# Side-chain swaps in a nanobody against a DUF427 protein

The target is a bacterial DUF427 domain-containing protein: MAKIPSWIRPARENWTYHGQTRPPFAVPPEAGQESVWDYPRPPRIESDSREVVVSRNGIEIARTNRALRVLETASPPTYYLPPLDVRVDYLAEASGDSICEWKGLARYWSVALPDQRLLQNAAWSYEDPFEGCEQIAGYFSFYASLLECYVDGTRVKPQPGTIYGGWVTHEVVGPFKGESGSENW

The starting nanobody, numbered sequentially along its chain: QVQLVESGGGSVQAGGSLRLSCAASGSTISTYTMAWFRQAPGKGREGVAVINKFTLYTDAVKGRFTISQDNAKNTLYLQMNSLKPEDTAMYYCAAISKGGHSILNLNYSFYDYWGQGTQVTVSS

The two are predicted to dock like this:
């Protein structure tokens, strides 16, 4: 795991919302739902034993019942799949990195399937995450805007915004970070 | 909505320095994550450096290049020292709206706003 650099700490402290109190604009959850505004900062990581599938045009890229969900205030869960359950031979390293103040440095992957166009930057992973996020080291996460992603047989919807990779299922309610006007969420 | 215009490119011998500027208009750069990208002939566009409150550099330039911004002048800078022939490229200024989830990003496909570029040529 990577040590948390001192310059990261102010970014962690910069948030108005931490999941302690649901803001008035949050959609109230119904029975069987959860509000993303109740998710904490720092994020919580949870095991999810439901079947998760990622595919594209009839080709399965991943299938697991050992996914991890990362839960952070204002965002639908991001799903992290263990590398042994992913067809890593379909992943090609992409250029460019990003940094999250909680998870660390992300590496990006394009999806290269037989006889199909390259899906650029369709997945990411944290190879050496910051302290507190060790569980997701080497796990892959996928953009539902580019790939067909399923939880328990039901197709998910992508989180709004091009840089966010949360998966929206019927069990979560927003509003979600990535919507218009959400820059400070 | 933000328009970006680069300047400061030119030719320099290896070991020399250049400072690139990117003047922004239409919006305040403090509301964006700002970055420099470069593209050499026949190559893909690659991230060089990115800034908002924090900075990230690609390994090839770390220790030699410095990204900075002046919010009062609404201008992004790239100070390039110890230049090498492999730094020869068209350099582009780019912006995306700030997001809290991924605070710094060098992946060109996420950037919404682009300048026209300024050429940097480094001769041996």
């Amino acid at each position: 795991m990577a040590k948390i650099p001192s310059w990261i700490r102010p970014a962690r402290e910069n948030w108005t919302y931490h999941g302690q109190t649901r803001p008035p604009f949050a959609v109230p959850p119904e029975a069987g739902q959860e509000s993303v505004w109740d998710y904490p900062r720092p994020p919580r990581i949870e095991s999810d034993s439901r079947e998760v599938v990622v595919s594209r045009n009839g080709i399965e890229i991943a299938r697991t019942n050992r996914a991890l969900r990362v839960l952070e205030t204002a965002s639908p869960p991001t799903y992290y799949l263990p590398p042994l359950d992913v067809r890593v031979d379909y992943l090609a390293e992409a250029s460019g990195d990003s940094i999250c103040e909680w998870k660390g440095l992300a590496r990006y992957w394009s999806v290269a399937l037989p006889d199909q166009r390259l899906l650029q930057n369709a997945a990411w992973s944290y190879e050496d995450p910051f302290e507190g996020c060790e569980q997701i080291a080497g796990y892959f996460s996928f953009y539902a805007s580019l790939l067909e992603c399923y939880v328990d047989g039901t197709r998910v919807k992508p989180q709004p915004g091009t840089i966010y990779g949360g998966w929206v299922t019927h069990e979560v309610v927003g509003p979600f970070k990535g919507e218009s006007g959400s820059e400070n969420w | 909505q933000v328009q970006l215009v680069e300047s400061g490119g030119g030719s320099v011998q290896a070991g020399g320095s250049l400072r690139l500027s990117c003047a922004a208009s239409g919006s305040t750069i403090s509301t964006y994550t700002m970055a420099w990208f470069r593209q050499a002939p026949g190559k893909g566009r690659e991230g060089v450096a990115v800034i908002n409150k924090f900075t990230l550099y690609t390994d090839a330039v770390k220790g030699r290049f410095t990204i900075s911004q002046d919010n009062a002048k609404n201008t992004l800078y790239l100070q390039m020292n110890s230049l090498k022939p492999e730094d020869t490229a068209m350099y582009y200024c780019a912006a995306i709206s700030k997001g809290g989830h991924s605070i710094l990003n060098l992946n060109y496909s996420f950037y919404d706003y682009w300048g026209q570029g300024t050429q940097v040529t480094v001769s041996s």

All structures, and every gain, loss or tie in binding, were computed rather than measured.

## Design 1

K53→R changed a CDR2 lysine that grazed target N14. Predicted binding was essentially unchanged, so the starting nanobody remained the template for further swaps. Arginine brushed target P10 instead, suggesting that either positive side chain suited this peripheral spot.

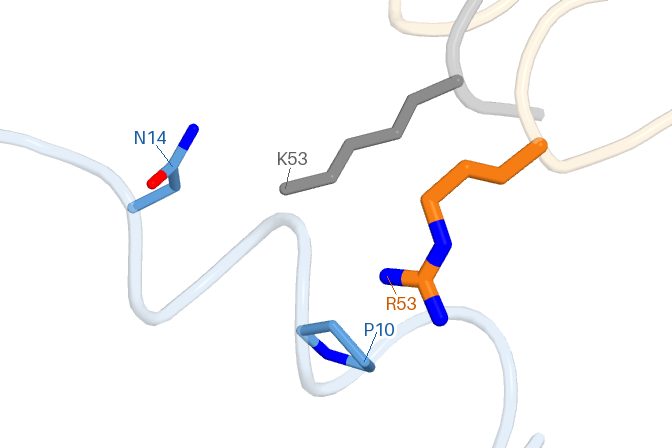
K53→R near target P10 and N14, with the old side chain gray, the new one orange and target residues blue. Dashes in these pictures mark polar contacts in a single prediction; the text goes by what most predictions agree on, which may be fewer bonds.

## Design 2

T33→N + H101→R replaced a CDR1 threonine with no lasting target contact and a CDR3 histidine that skimmed target C100, K103 and Y164. The pair was expected to hurt binding. The complex could not be modelled reliably, leaving the cause open.

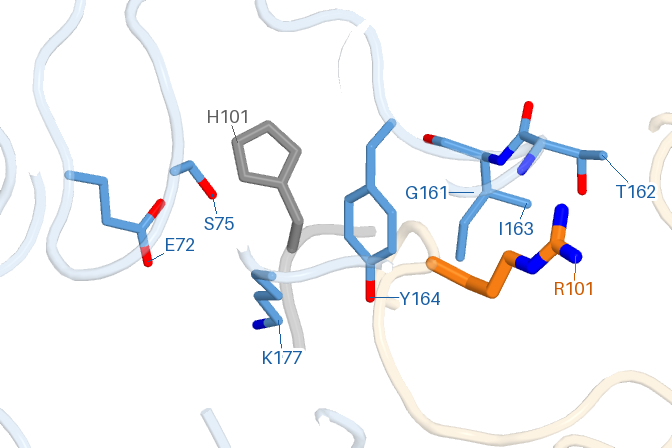
H101→R overlaid on the earlier pose, near target I163, Y164 and K177.

## Design 3

G99→T + S102→Q + F110→A altered CDR3. G99 had brushed target I163 and Y164, S102 had grazed target S98–C100 and Y108, and F110 had rested against target Y108, Y143 and I163. Predicted binding was reduced, and the pose became uncertain. Removing a ring from that hydrophobic patch was a plausible cause, though the other swaps may have contributed.

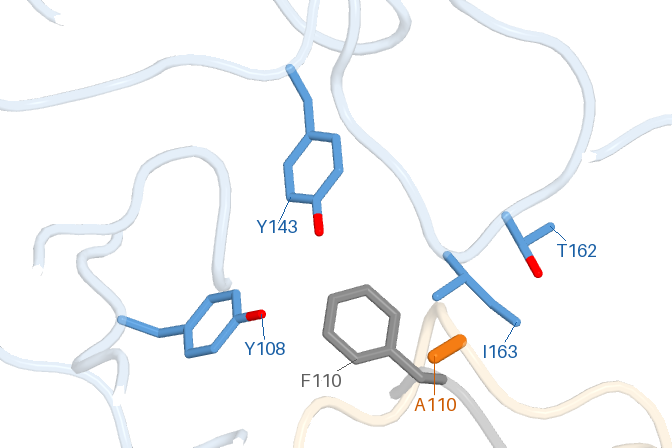
F110→A beside target Y108, Y143 and I163.

## Design 4

In F54→S + S109→T, the CDR2 phenylalanine had leaned on the target helix at W7 and A11, while the CDR3 serine had hydrogen-bonded to target N121. The predicted effect was negative. No dependable pose emerged, but since threonine keeps a hydroxyl, the lost aromatic surface seemed the likelier problem.

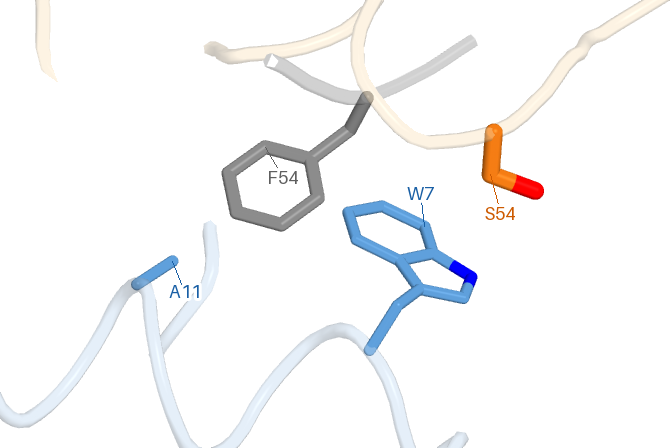
F54→S beside target W7 and A11.

## Design 5

I103→M + L104→M changed CDR3 residues that both touched target I99 and formed backbone hydrogen bonds with it. I103 also met target E101, and L104 met target W7. Predicted binding was weaker, with no clear placement. Flexible methionines may have fitted this strand less snugly than branched side chains.

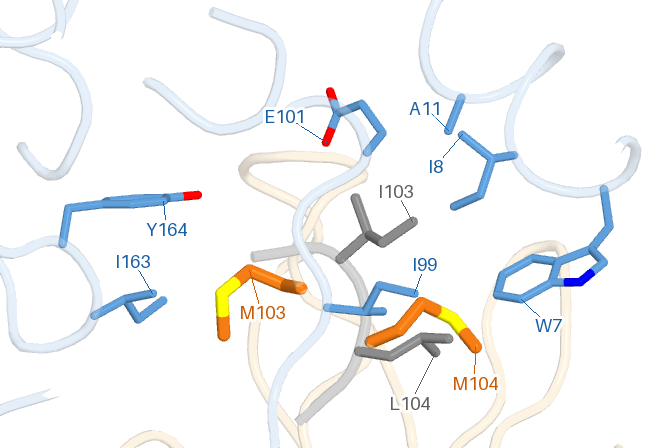
I103→M + L104→M near target W7, I99 and E101.

## Design 6

L104→Y changed only the leucine lying against target W7 and I99. It was predicted to impair binding, and the template stayed as it was. The pose was unresolved, but the site probably preferred leucine's compact, nonpolar shape to a long ring with a polar tip.

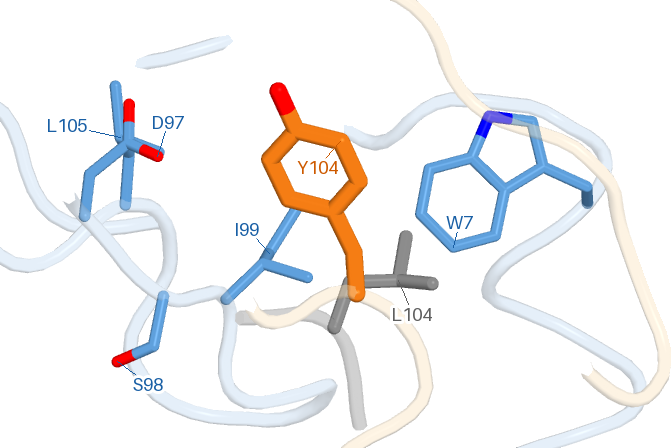
L104→Y near target W7 and I99.

## Design 7

F54→Y + L56→F + H101→S combined swaps in CDR2 and CDR3. F54 had packed against target W7 and A11, L56 had just reached target D97, and H101 had skimmed target C100, K103 and Y164. Predicted binding improved, and this became the template.

Y54 kept the helix contacts and added a hydrogen bond to target N14. F56 spread over target D97–I99 and L105, while S101 grazed target W15 and E183. Binder I103 gave up target I99 and E101, backbone bond included, for I163. The added hydroxyl and broader ring both plausibly helped, but no swap was tested alone.

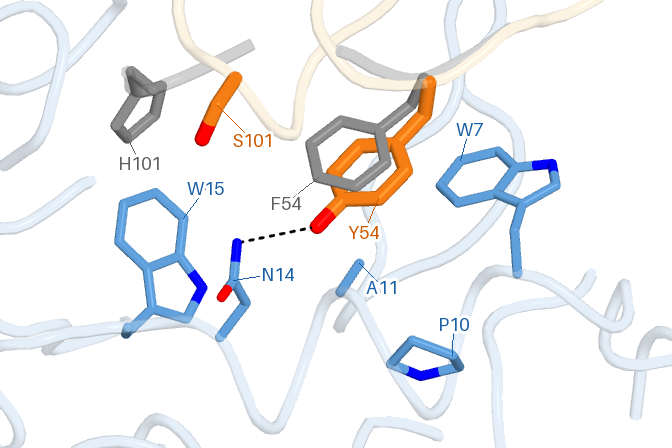
H101→S + F54→Y near target W7, A11, N14 and W15, with the old binder overlaid on the new pose.

## Design 8

F56→Y + Y108→R changed the ring covering target D97–I99 and L105, and a CDR3 tyrosine lightly touching target S95 and Q120. The predicted effect was negative, and the binder's position was unclear. Burying a hydroxyl at 56 might have been costly, though the arginine could equally have been responsible.

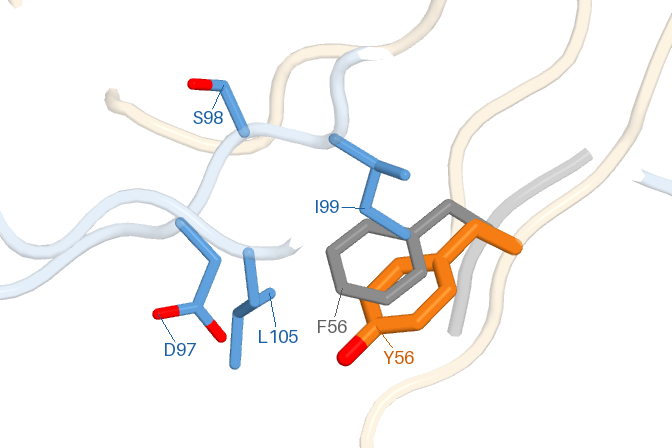
F56→Y beside target D97, S98, I99 and L105.

## Design 9

I96→S + S102→F + N107→Q reworked CDR3. I96 had grazed target T162, and S102 had hydrogen-bonded to target E101. N107 had lain against target G96, hydrogen-bonding to target N121 and the S95 backbone. Predicted binding fell sharply. No trustworthy pose remained, but larger side chains at 102 and 107 may have disturbed those close polar contacts.

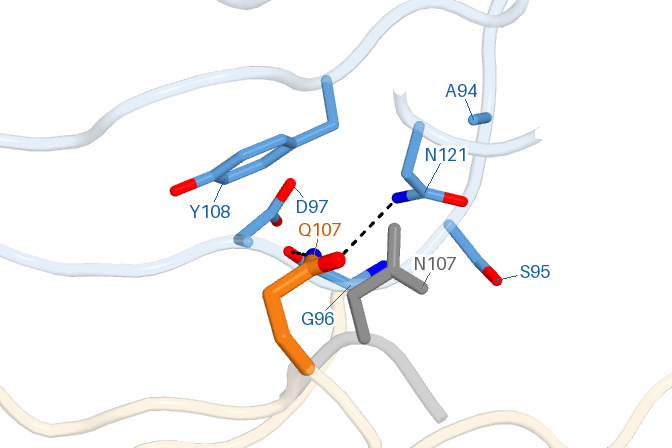
N107→Q near target S95, G96 and N121.

## Design 10

G100→L + F110→W replaced a glycine whose backbone hydrogen-bonded to target Y164 and the phenylalanine nestled among target Y108, N121, Y143 and I163. This was expected to hurt binding badly. The model settled on no convincing arrangement, perhaps because one or both sites lacked room for extra bulk.

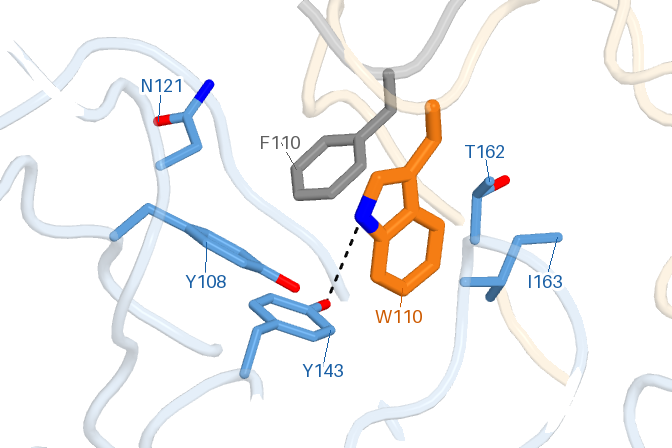
F110→W among target Y108, N121, Y143 and I163.

## Design 11

F56→G + G99→L + F110→N changed the rings packed around target I99 and Y143, respectively, plus a glycine brushing target Y164 and E183. Predicted binding was much weaker, and the pose was doubtful. Stripping nonpolar surface from separate patches at once offered a likely explanation, although the leucine may also have strained CDR3.

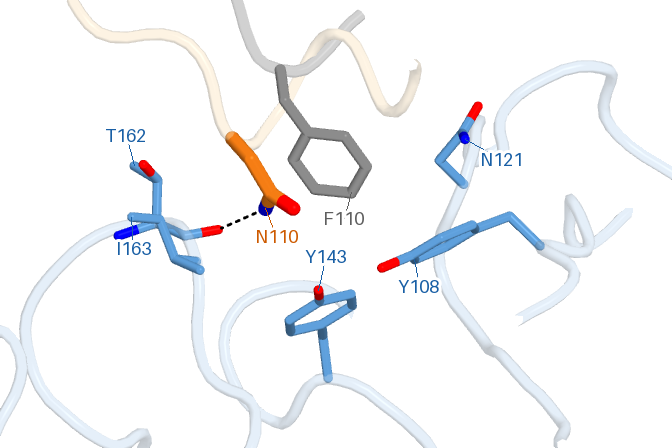
F110→N among target Y108, N121, Y143 and I163.

## Design 12

K98→P replaced a CDR3 lysine that had no consistent contact with the target. The swap was predicted to improve binding and joined the template. Proline packed against target Y164, and binder S101 gained a hydrogen bond to the same tyrosine. Because proline restricts its own backbone, it may also have steadied the loop.

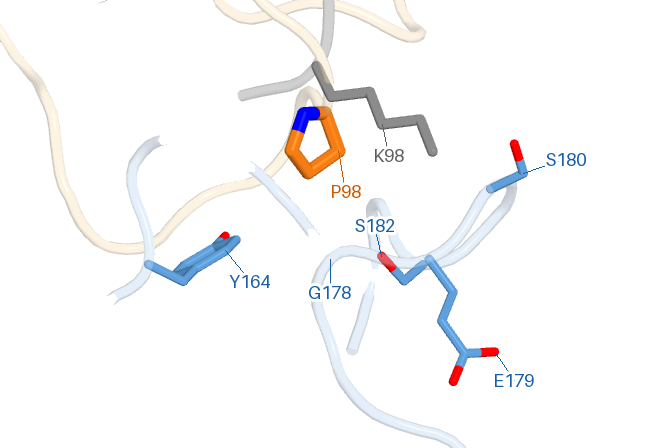
K98→P near target Y164 and S182.

## Design 13

G100→K changed a glycine that now lightly touched target W15, K177 and E183. Predicted binding was greatly reduced, with no credible pose. As leucine here had also accompanied a large loss, the loop probably needed glycine's small size or backbone freedom.

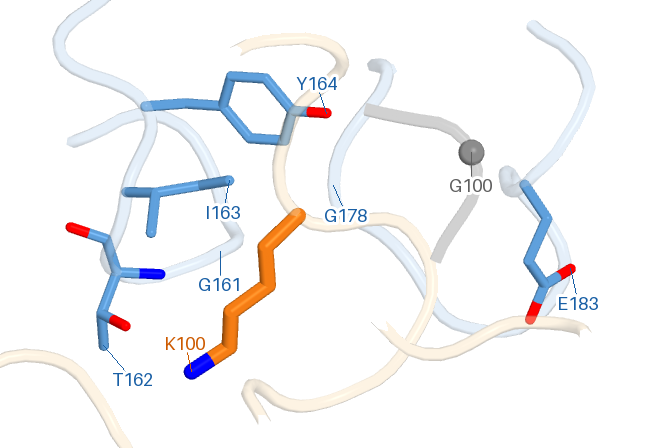
G100→K overlaid on the earlier pose, near target I163, Y164 and E183.

## Design 14

N105→T + N107→V replaced the CDR3 asparagines. N105 had rested on target S98 and hydrogen-bonded to target Y108, while N107 had touched target G96 and hydrogen-bonded to target S95 and N121. The predicted effect was strongly positive, and both swaps entered the template.

T105 hydrogen-bonded to target S98. V107 traded hydrogen bonds for packing against target G96, D97, Y108 and N121. Threonine and valine branch close to the backbone and favor extended conformations, which may have suited a segment running along the target strand. Their separate contributions were unknown.

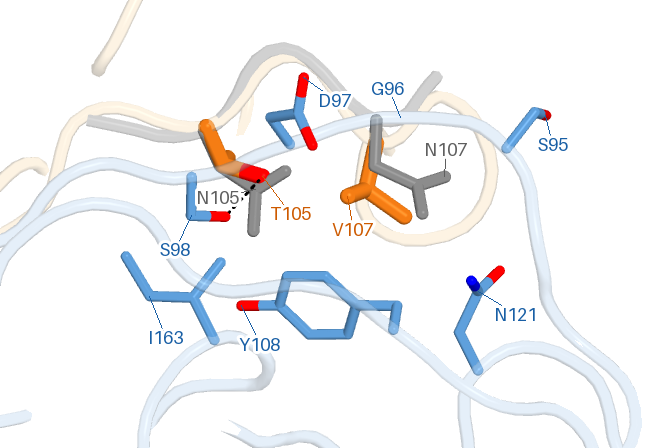
N107→V + N105→T near target G96, D97, S98, Y108 and N121.

## Design 15

S102→A removed the hydroxyl from a serine now resting against target W15. Predicted binding was weaker. Alanine packed against target E101 instead, binder Y108 gained a hydrogen bond to target Q120, and binder F110 lost touch with target N121. The hydroxyl may have helped position the loop, though the contacts gave no clear explanation.

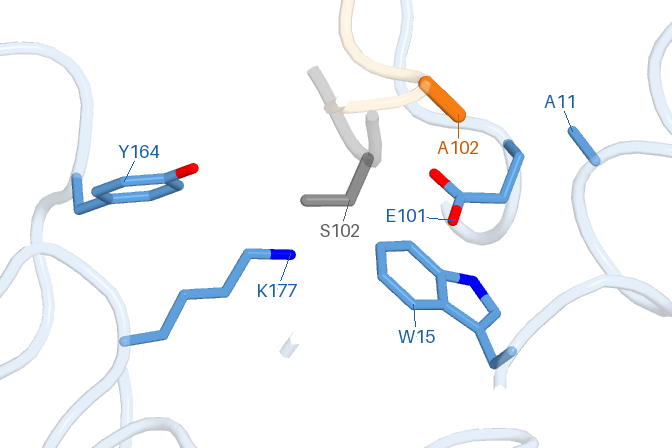
S102→A near target W15 and E101.

## Design 16

In K53→N + G99→K + L104→H, K53 had grazed target N14, G99 had grazed target E183, and L104 had packed against target W7 and I99. The combination was predicted to impair binding severely.

N53 brushed target A11, and K99 still only skimmed E183. H104 kept the backbone bond to I99 but lost leucine's packing, a likely contributor. Binder F110 also lost target N121, and new contacts from binder Y54 to target I8 and from binder F56 to target D97 and S98 did not compensate.

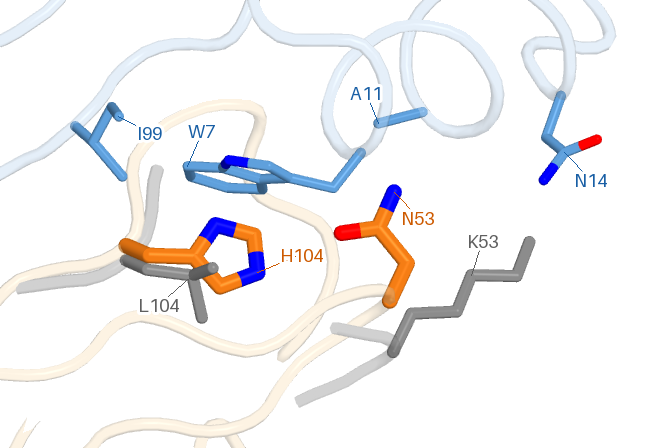
L104→H + K53→N near target W7, A11, N14 and I99.

## Design 17

L104→Q + L106→I + S109→Y again changed the leucine against target W7 and I99, along with a leucine backbone-bonded to target D97 and the serine hydrogen-bonded to target N121. Predicted binding dropped steeply, and the complex was poorly defined. A polar residue at 104 or a bulky one at 109 could have been responsible.

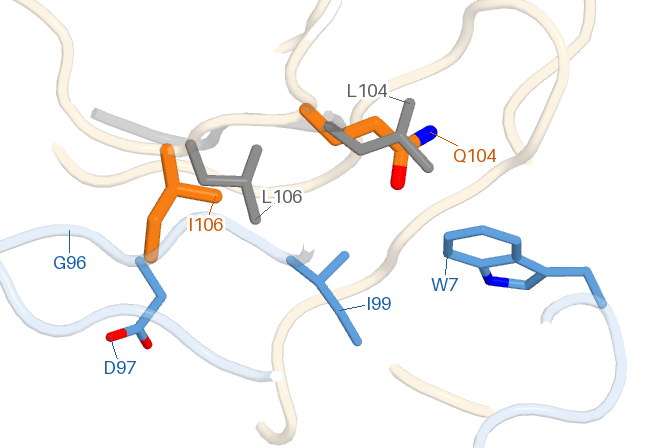
L104→Q + L106→I overlaid on the earlier pose, near target W7, D97 and I99.

## What the predictions favor

Design 14 was the best overall, carrying F54→Y + L56→F + K98→P + H101→S + N105→T + N107→V. Its predicted binding was much stronger than the starting nanobody's, with moderate confidence in the modelled interface.

Its sequence: QVQLVESGGGSVQAGGSLRLSCAASGSTISTYTMAWFRQAPGKGREGVAVINKYTFYTDAVKGRFTISQDNAKNTLYLQMNSLKPEDTAMYYCAAISPGGSSILTLVYSFYDYWGQGTQVTVSS

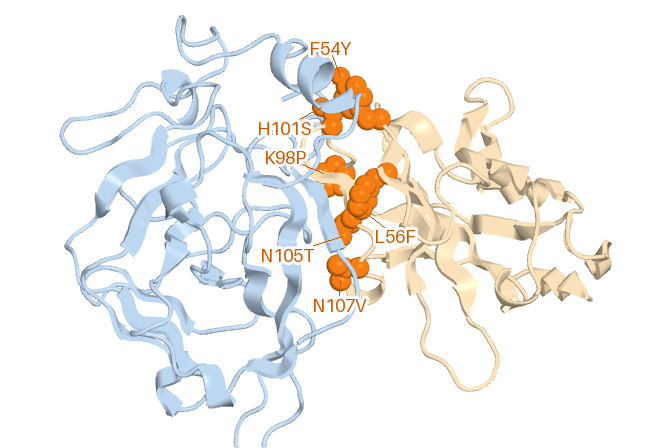
The final complex, with the target pale blue, the binder pale orange and side chains changed from the start as orange spheres.

The predictions favored a CDR3 paired with the target strand, binder L104 and L106 forming backbone bonds to target I99 and D97. Alongside, they favored short, branched residues: T105 bonding to target S98 and V107 packing near target G96 and Y108. Nonpolar anchors flanked these, with leucine at 104 against target W7 and I99, and phenylalanine at 110 against target Y108, Y143 and I163.

In CDR2, the preferred design used aromatics, Y54 at target W7, A11 and N14, and F56 at target I99 and L105. Elsewhere it had proline at 98, isoleucine at 103 against target I163 and Y164, and small serines at 101, 102 and 109, the last bonding to target N121.

The clearest things to avoid, each predicted to hurt alone, were lysine at 100, alanine at 102 and tyrosine at 104. Every design replacing G99, G100, S102, L104, S109 or F110 had weaker predicted binding, though for G99, S109 and F110 the evidence came only from combined swaps.